# Fitting a nanobody to ribosome-binding factor A

The target is ribosome-binding factor A from Spirochaetales, a protein that helps the small ribosomal subunit mature.

Target sequence: MGNFRLQKVEHQITQIVSELILKGEIKDHRVNSMLSISAVEVSRDLAYARIHISAFLKDRELGEAVEGLNSAAGFIQRQLGKRMRTRNTPKLTFVRDDGISKGFEVTQKLKELNVQQQEPGEDDPSGSDSHT

Starting nanobody: QVQLQESGGGLVQAGGSLRLSCAASGRGVIILTMAWFRQTPGKEREFVAAINEVLGDTLYADSVKGRLTISRGNAKNTVSLQMNVLKPDDTAVYYCAAAALEGPGTPYYWGQGTQVTVSS

Predicted complex (target, then binder):
Amino acid sequence: MGNFRLQKVEHQITQIVSELILKGEIKDHRVNSMLSISAVEVSRDLAYARIHISAFLKDRELGEAVEGLNSAAGFIQRQLGKRMRTRNTPKLTFVRDDGISKGFEVTQKLKELNVQQQEPGEDDPSGSDSHT
Amino acid sequence: QVQLQESGGGLVQAGGSLRLSCAASGRGVIILTMAWFRQTPGKEREFVAAINEVLGDTLYADSVKGRLTISRGNAKNTVSLQMNVLKPDDTAVYYCAAAALEGPGTPYYWGQGTQVTVSS
Repeated sequence: MGNFRLQKVEHQITQIVSELILKGEIKDHRVNSMLSISAVEVSRDLAYARIHISAFLKDRELGEAVEGLNSAAGFIQRQLGKRMRTRNTPKLTFVRDDGISKGFEVTQKLKELNVQQQEPGEDDPSGSDSHT
Repeated sequence: QVQLQESGGGLVQAGGSLRLSCAASGRGVIILTMAWFRQTPGKEREFVAAINEVLGDTLYADSVKGRLTISRGNAKNTVSLQMNVLKPDDTAVYYCAAAALEGPGTPYYWGQGTQVTVSS
């Protein structure tokens, strides 16, 4: 019941905030257009949302970017209110997510173990690891 | 699900050039940002360059400014890395990465990597 409604709201928040970031609409020098949203968690009453931010950047710059996003949270909330057509717009908190760095480290270790048993190839487009 | 396929790696003499390419494929997803990383065995992964697929904005690591250029490719969801004036220190496995809009987040996808070796 509430699960689909919350997921839909989380998708809308992801889409709208991603658009604001990608189009450079957030006016804070610490916020750049390369930031990504790794997760959105919305409370059941839609009063609060926690937005996890990651980037293809150094940890220091990610921390500064999150501070910039939190400084702009009121503006971002207003933009959400205009675009979501809901009476209640959640208050936003942005938190850093180190998932890019952590995910890459795990993948690299697994790849290193596999390479020890195989000759490295440039590409393998016919490989069994392909998805689509 | 998004798959990334790198190409263009190889062996090159110092001072030479290479062009890496990466194509992202997947149904029902929008690619937001693509990037290149590189890694030498025993060292941490190093960011090289990123491009915003919407505005075309680019970002470079300080260590590669002026020598490496990221650009959108001719095909949809394709990025390339033009590598000029290559140095032995540029020897690494180069990984393509993408952030894709998918559900309530923008998950990251990684390629398998392509080896670049710069001989002196």

The site spans the target's helix from His11 to Lys23, the loop and strand from Asn32 to Ala39, Ser54 to Leu57, and the helix bearing Ile100 and Phe104.

Nothing here is measured: all structures and effects on binding are computed predictions. Numbering is sequential along each chain, not by an antibody scheme. Residues belong to the binder unless marked as the target's, and the parent is the best design so far.

## Round 1

Ile30 in CDR1 has no steady contact, and Gly103 in CDR3 grazes target His11 and Thr14. Are p.Ile30Arg and p.Gly103Ile tolerated without loss of predicted affinity?

Result: Yes, and predicted affinity even improves, so both swaps are kept. Arg30 forms a salt bridge with target Glu19, while Ile103 rests against target His11, Thr14 and Gln15. Charge pairing, added bulk along the helix, or both could explain the gain.

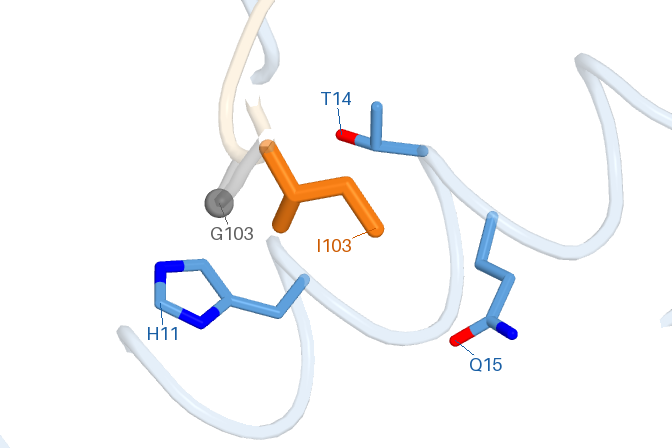
p.Gly103Ile, old residue in gray and new in orange, beside target His11, Thr14 and Gln15 in blue. The close-ups each come from a single predicted structure, whose polar contacts are dashed; the text follows the consensus of the predictions, so the two can differ.

## Round 2

In CDR3, Ala98 brushes target Phe56, and Ile103 covers target His11, Thr14 and Gln15. Should p.Ala98Ser with p.Ile103Asn be considered a predicted gain-of-binding variant?

Result: No, predicted binding falls sharply, and the parent stays. Ser98 remains marginal, Asn103 leaves the helix, and Thr106 loses its hydrogen bonds to target Ile37. Either polar swap may unsettle CDR3.

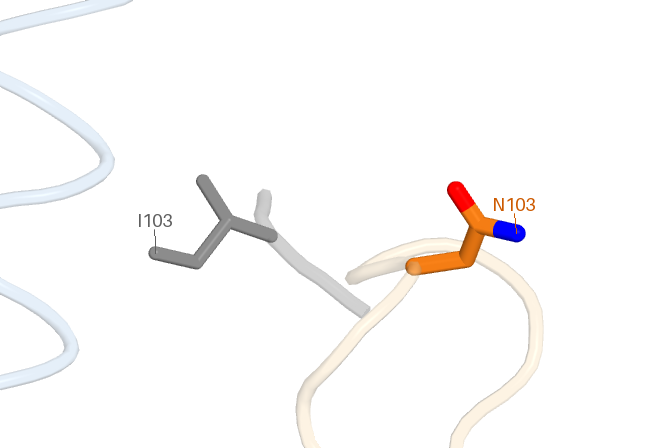
p.Ile103Asn, with the old binder laid onto the new pose and no target residue near enough to draw.

## Round 3

Arg30 pairs with target Glu19. In CDR3, Pro104's backbone hydrogen-bonds to target Thr14, while Tyr108 hydrogen-bonds to target Ser36, Ser54 and Ala55 and lies against target Phe56 and Ile100. Do p.Arg30Asn, p.Pro104Leu and p.Tyr108Leu make a stronger or weaker predicted binder than the parent?

Result: Much weaker, by prediction, so none is kept. Asn30 and Leu104 find no steady partner, and Leu108, lacking a hydroxyl, retains only target Phe56. Several lost polar links probably outweigh the contacts gained elsewhere.

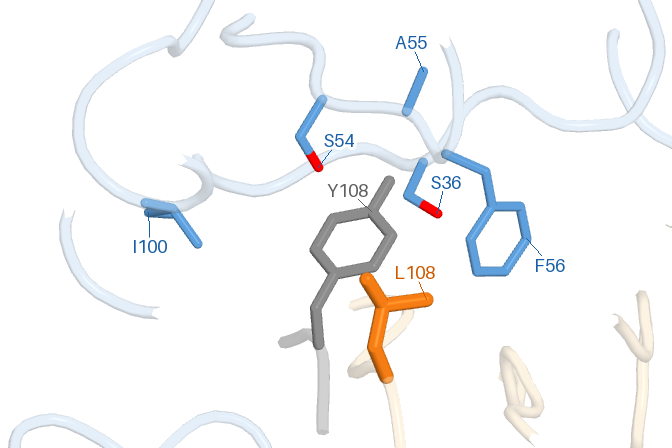
p.Tyr108Leu among target Ser36, Ser54, Ala55, Phe56 and Ile100.

## Round 4

Leu32 in CDR1 contacts target Leu22. Asn52 in CDR2 hydrogen-bonds to target Ser33 and nestles against target Met34. Are p.Leu32Met and p.Asn52Tyr tolerated?

Result: No, predicted affinity drops steeply, and the parent stands. No reliable pose emerges, so new contacts are unknown. A tyrosine ring may be too large for asparagine's niche, though Met32 could contribute.

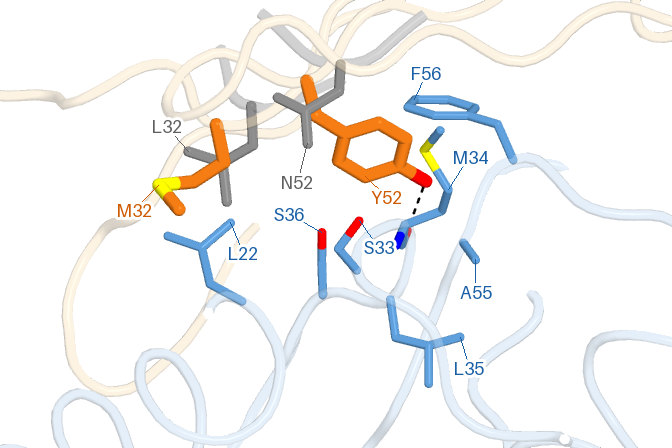
p.Asn52Tyr and p.Leu32Met near target Leu22, Ser33, Met34 and Phe56.

## Round 5

Thr33 in CDR1 touches target Met34, Asp57 in CDR2 hydrogen-bonds to target Ser33, and Ile103 meets target His11, Thr14 and Gln15. Do p.Thr33Leu, p.Asp57Asn and p.Ile103Gly amount to a predicted gain of binding?

Result: No, the predicted effect is about neutral, and the parent is retained. Leu33 reaches target Leu22, Met34 and Phe56, Asn57 preserves the hydrogen bond, and Gly103 gives up most helix contact. Leucine's hydrophobic packing may offset that loss, or Ile103 may contribute little.

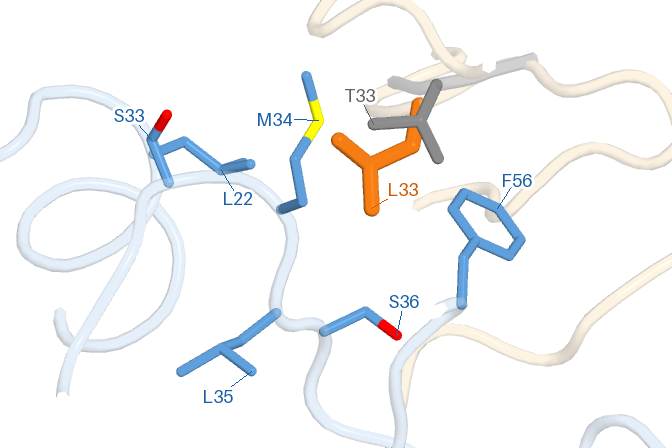
p.Thr33Leu beside target Leu22, Met34 and Phe56.

## Round 6

Ala50 in CDR2 skims target Met34 and Phe56. Thr106 in CDR3 sits against target Ser36 and hydrogen-bonds to target Ile37's backbone. With p.Ala50Tyr and p.Thr106Trp, is predicted binding stronger or weaker?

Result: Far weaker in the prediction, with no dependable pose, and both are dropped. Tryptophan lacks threonine's hydroxyl, and either large ring could crowd the interface.

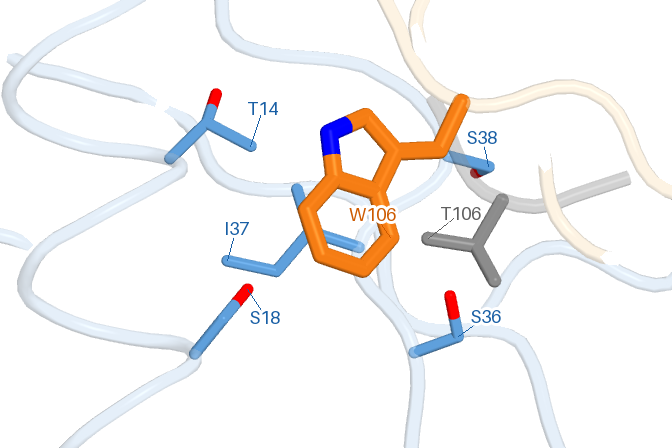
p.Thr106Trp near target Thr14, Ser18, Ser36, Ile37 and Ser38.

## Round 7

In CDR2, Asn52 and Asp57 hydrogen-bond to target Ser33, while Leu55 leans on target Lys23. Can the parent accept p.Asn52Phe, p.Leu55Asp and p.Asp57Gly without losing predicted affinity?

Result: No, the predicted loss is large, the pose is uncertain, and the parent stays. Neither Phe52 nor Gly57 can make a side-chain hydrogen bond, which may outweigh any attraction between Asp55 and target Lys23.

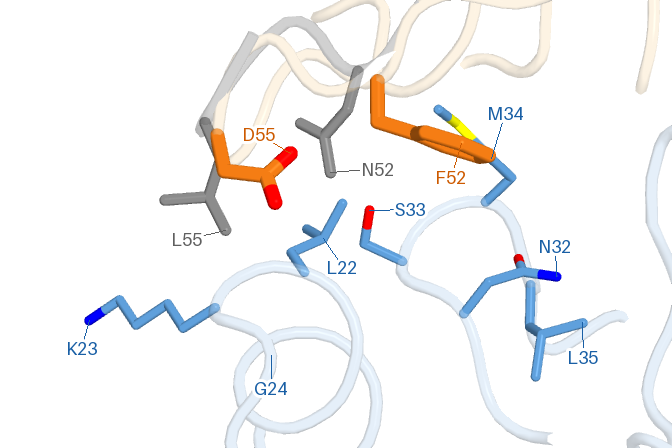
p.Asn52Phe and p.Leu55Asp, laid onto the parent's pose, near target Leu22, Lys23, Ser33 and Met34.

## Round 8

In CDR3, Pro104's backbone bonds to target Thr14, while Pro107 has no lasting contact. Should p.Pro104Ala with p.Pro107Lys count as a predicted gain-of-binding variant?

Result: Yes, it gains predicted binding and becomes the parent. Ala104 only grazes the target and Lys107 finds no partner. However, Leu101 now meets target Gln15 and Ser18, and Glu102's backbone bonds to target Gln15, although a few other contacts go. Removing the prolines may let the loop settle along the helix.

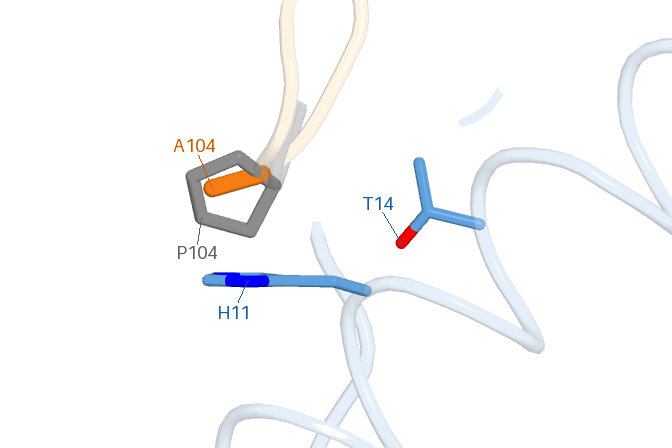
p.Pro104Ala beside target His11 and Thr14.

## Round 9

Ile103 now contacts target His11 and Gln15, Ala104 makes only glancing contacts, and Tyr108 links target Ser36, Ser54, Ala55, Phe56 and Ile100. Do p.Ile103Gly, p.Ala104Pro and p.Tyr108Asp strengthen or weaken predicted binding?

Result: Predicted binding weakens greatly, and the swaps are discarded. The pose shifts, Gly103 scarcely reaches target His11, Pro104 regains its bond to target Thr14, and Asp108 keeps only target Phe56. Gly103 and Pro104 coexist without penalty in round 5, so suspicion falls on Asp108, a charge beside hydrophobic residues.

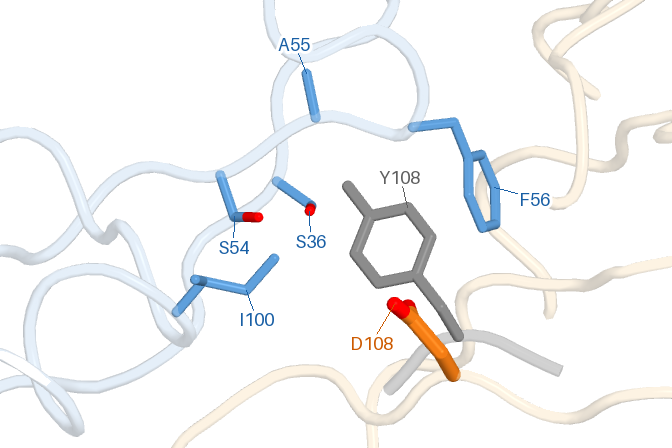
p.Tyr108Asp among target Ser36, Ser54, Phe56 and Ile100.

## Round 10

In CDR2, Val54 rests on target Leu22, and Leu59 on target Met34 and Leu57. Are p.Val54Asn and p.Leu59Tyr tolerated?

Result: No, much predicted affinity is lost, so the parent remains. Asn54 disengages, Tyr59 keeps only target Met34, and the pose shifts, with Asn52 losing its bond to target Leu22's backbone. This hydrophobic patch may disfavor the polar amide, the larger ring, or both.

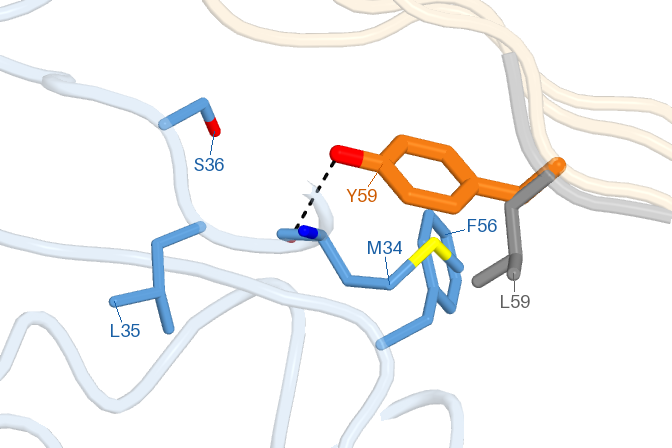
p.Leu59Tyr near target Met34, Leu35, Ser36 and Phe56, with the old binder laid onto the new pose.

## Round 11

Leu32 touches target Leu22, and Ile51 in CDR2 brushes target Met34. Ile103 lies against target His11, its backbone bonded to target Gln15. Do p.Leu32Thr, p.Ile51Glu and p.Ile103Val make a predicted gain-of-binding variant?

Result: Yes, computed binding improves, and all three carry forward. Each new residue keeps its predecessor's contacts, while Thr33 gains contact with target Phe56. Smaller side chains at 32 and 103 may ease the fit, but the contacts do not clearly explain the gain.

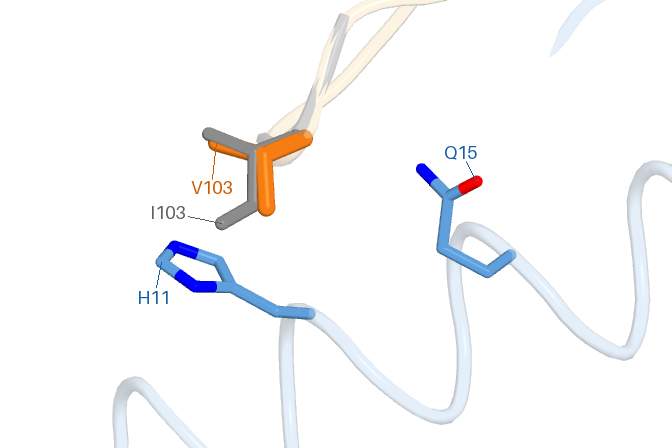
p.Ile103Val beside target His11 and Gln15.

## Round 12

Arg30 pairs with target Glu19, Leu55 contacts target Lys23, and Ala104 skims target His11, Thr14, Ser38 and Ala39. Is the variant with p.Arg30Ile, p.Leu55Arg and p.Ala104Gly a stronger or weaker predicted binder?

Result: Weaker, as modelled, and the parent holds. Arg55 adds a hydrogen bond to target Lys23's backbone, but the salt bridge disappears, as do the backbone bonds from Glu102 and Val103 to target Gln15. The missing charge pair and a loop loosened by glycine are both plausible causes.

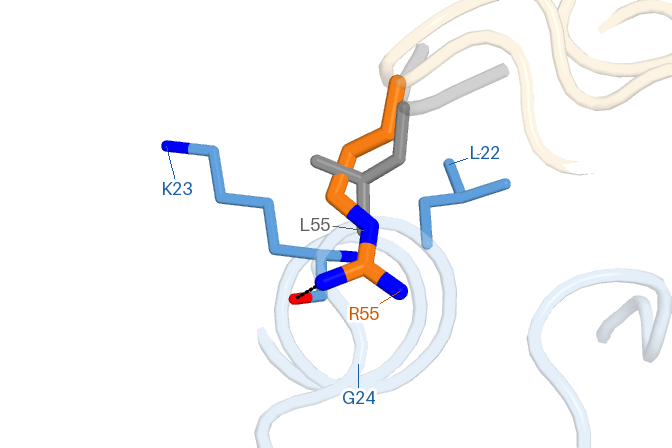
p.Leu55Arg beside target Leu22, Lys23 and Gly24.

## Round 13

Asn52 hydrogen-bonds to target Ser33 and Leu22 and touches target Met34, while Val103 engages target His11 and Gln15. Does predicted affinity survive p.Asn52Phe and p.Val103Thr?

Result: No, predicted affinity plunges, no convincing pose is found, and neither swap is kept. Threonine resembles valine in shape, whereas a ring at 52 also accompanies the uncertain poses of rounds 4 and 7. Phe52 is the likelier cause, though it is not tested alone.

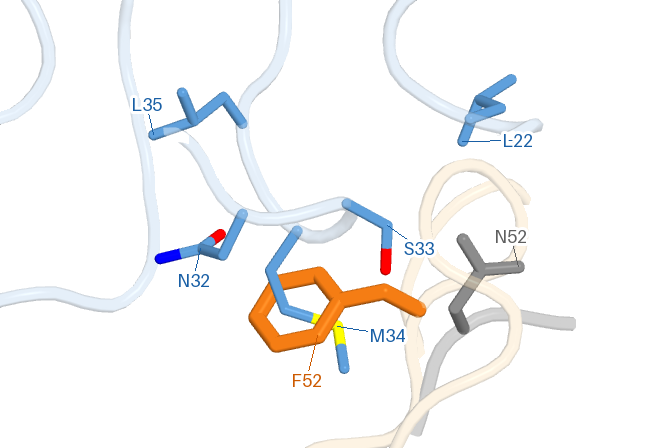
p.Asn52Phe, laid onto the parent's pose, near target Leu22, Ser33 and Met34.

## Round 14

Leu55 rests on target Lys23, while Ala104 and Gly105 lightly touch the surface around target Thr14 and Ser38. Should p.Leu55Tyr, p.Ala104Ser and p.Gly105Pro be considered a predicted gain?

Result: No, modelled binding is far poorer, and the parent is unchanged. Tyr55 reaches target Leu22 too, Ser104 stays peripheral, and Pro105 meets target Ser38 and Ala39. Yet Leu101, Glu102 and Val103 each lose a helix contact, although Val103 gains a backbone bond. Proline's rigidity may distort the loop.

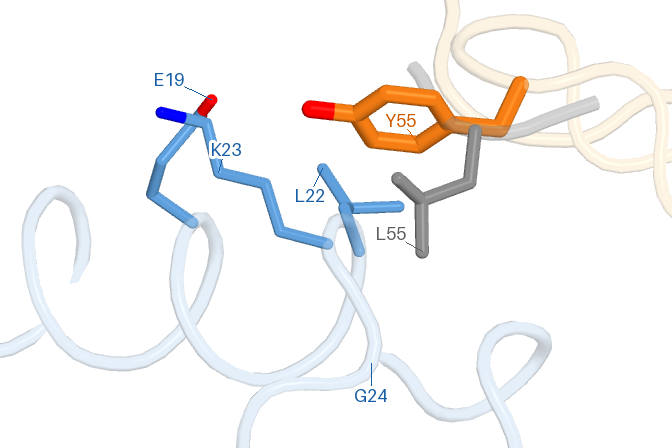
p.Leu55Tyr beside target Glu19, Leu22, Lys23 and Gly24.

## Round 15

Leu101 covers target Gln15 and Ser18, Gly105 grazes target Thr14, Ile37 and Ser38, and Tyr108 engages target Ser36, Ser54, Phe56 and Ile100. Do p.Leu101Thr, p.Gly105Lys and p.Tyr108Ile give a stronger or weaker predicted binder?

Result: Predicted binding is much weaker, with no trustworthy pose, so the parent stays. Losing tyrosine's ring and hydroxyl would fit rounds 3 and 9, though a shorter residue at 101 or a bulkier one at 105 could also hurt.

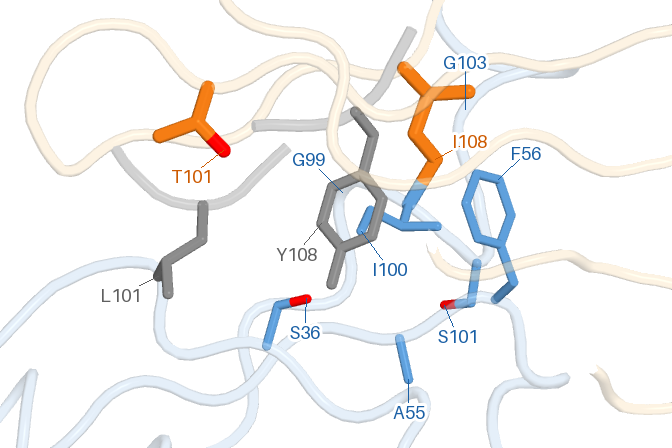
p.Tyr108Ile and p.Leu101Thr, with target Ser36, Ala55, Phe56 and Ile100.

## The resulting design

The best design comes from round 11 and is predicted to bind far better than the start, with a confidently modelled interface. It carries p.Ile30Arg, p.Leu32Thr, p.Ile51Glu, p.Gly103Val, p.Pro104Ala and p.Pro107Lys.

Final sequence: QVQLQESGGGLVQAGGSLRLSCAASGRGVRITTMAWFRQTPGKEREFVAAENEVLGDTLYADSVKGRLTISRGNAKNTVSLQMNVLKPDDTAVYYCAAAALEVAGTKYYWGQGTQVTVSS

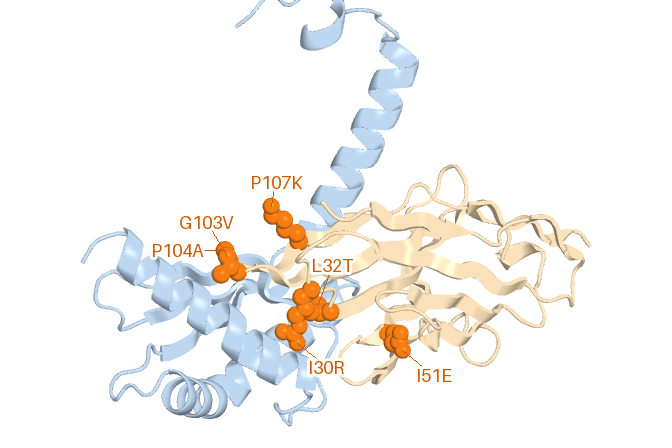
The final complex, target in pale blue and binder in pale orange, with side chains that differ from the start as orange spheres.

## What this target wants

Swaps always come in groups here, so preferences at single positions are inferences.

The predictions favor a largely hydrophobic cradle for target Phe56, built from Thr33, Ala35, Phe37, Phe47, Ala97, Ala99 and Tyr108, with Trp110 covering target Ile100 and Phe104. They also favor well-fitted polar anchors: tyrosine at 108 for target Ser36 and Ser54, a small amide at 52 for target Ser33, and threonine at 106 for target Ile37's backbone.

Along the target's first helix, they favor arginine at 30 opposite target Glu19, aliphatic side chains at 54, 55, 101 and 103, and alanine and glycine at 104 and 105. Leucine at 59 appears to suit target Met34.

They disfavor variants with rings at 52, replacements for Tyr108, bulky aromatics at 50 and 106 together, or changes that cost CDR3 its backbone bonds to target Gln15 or Ile37.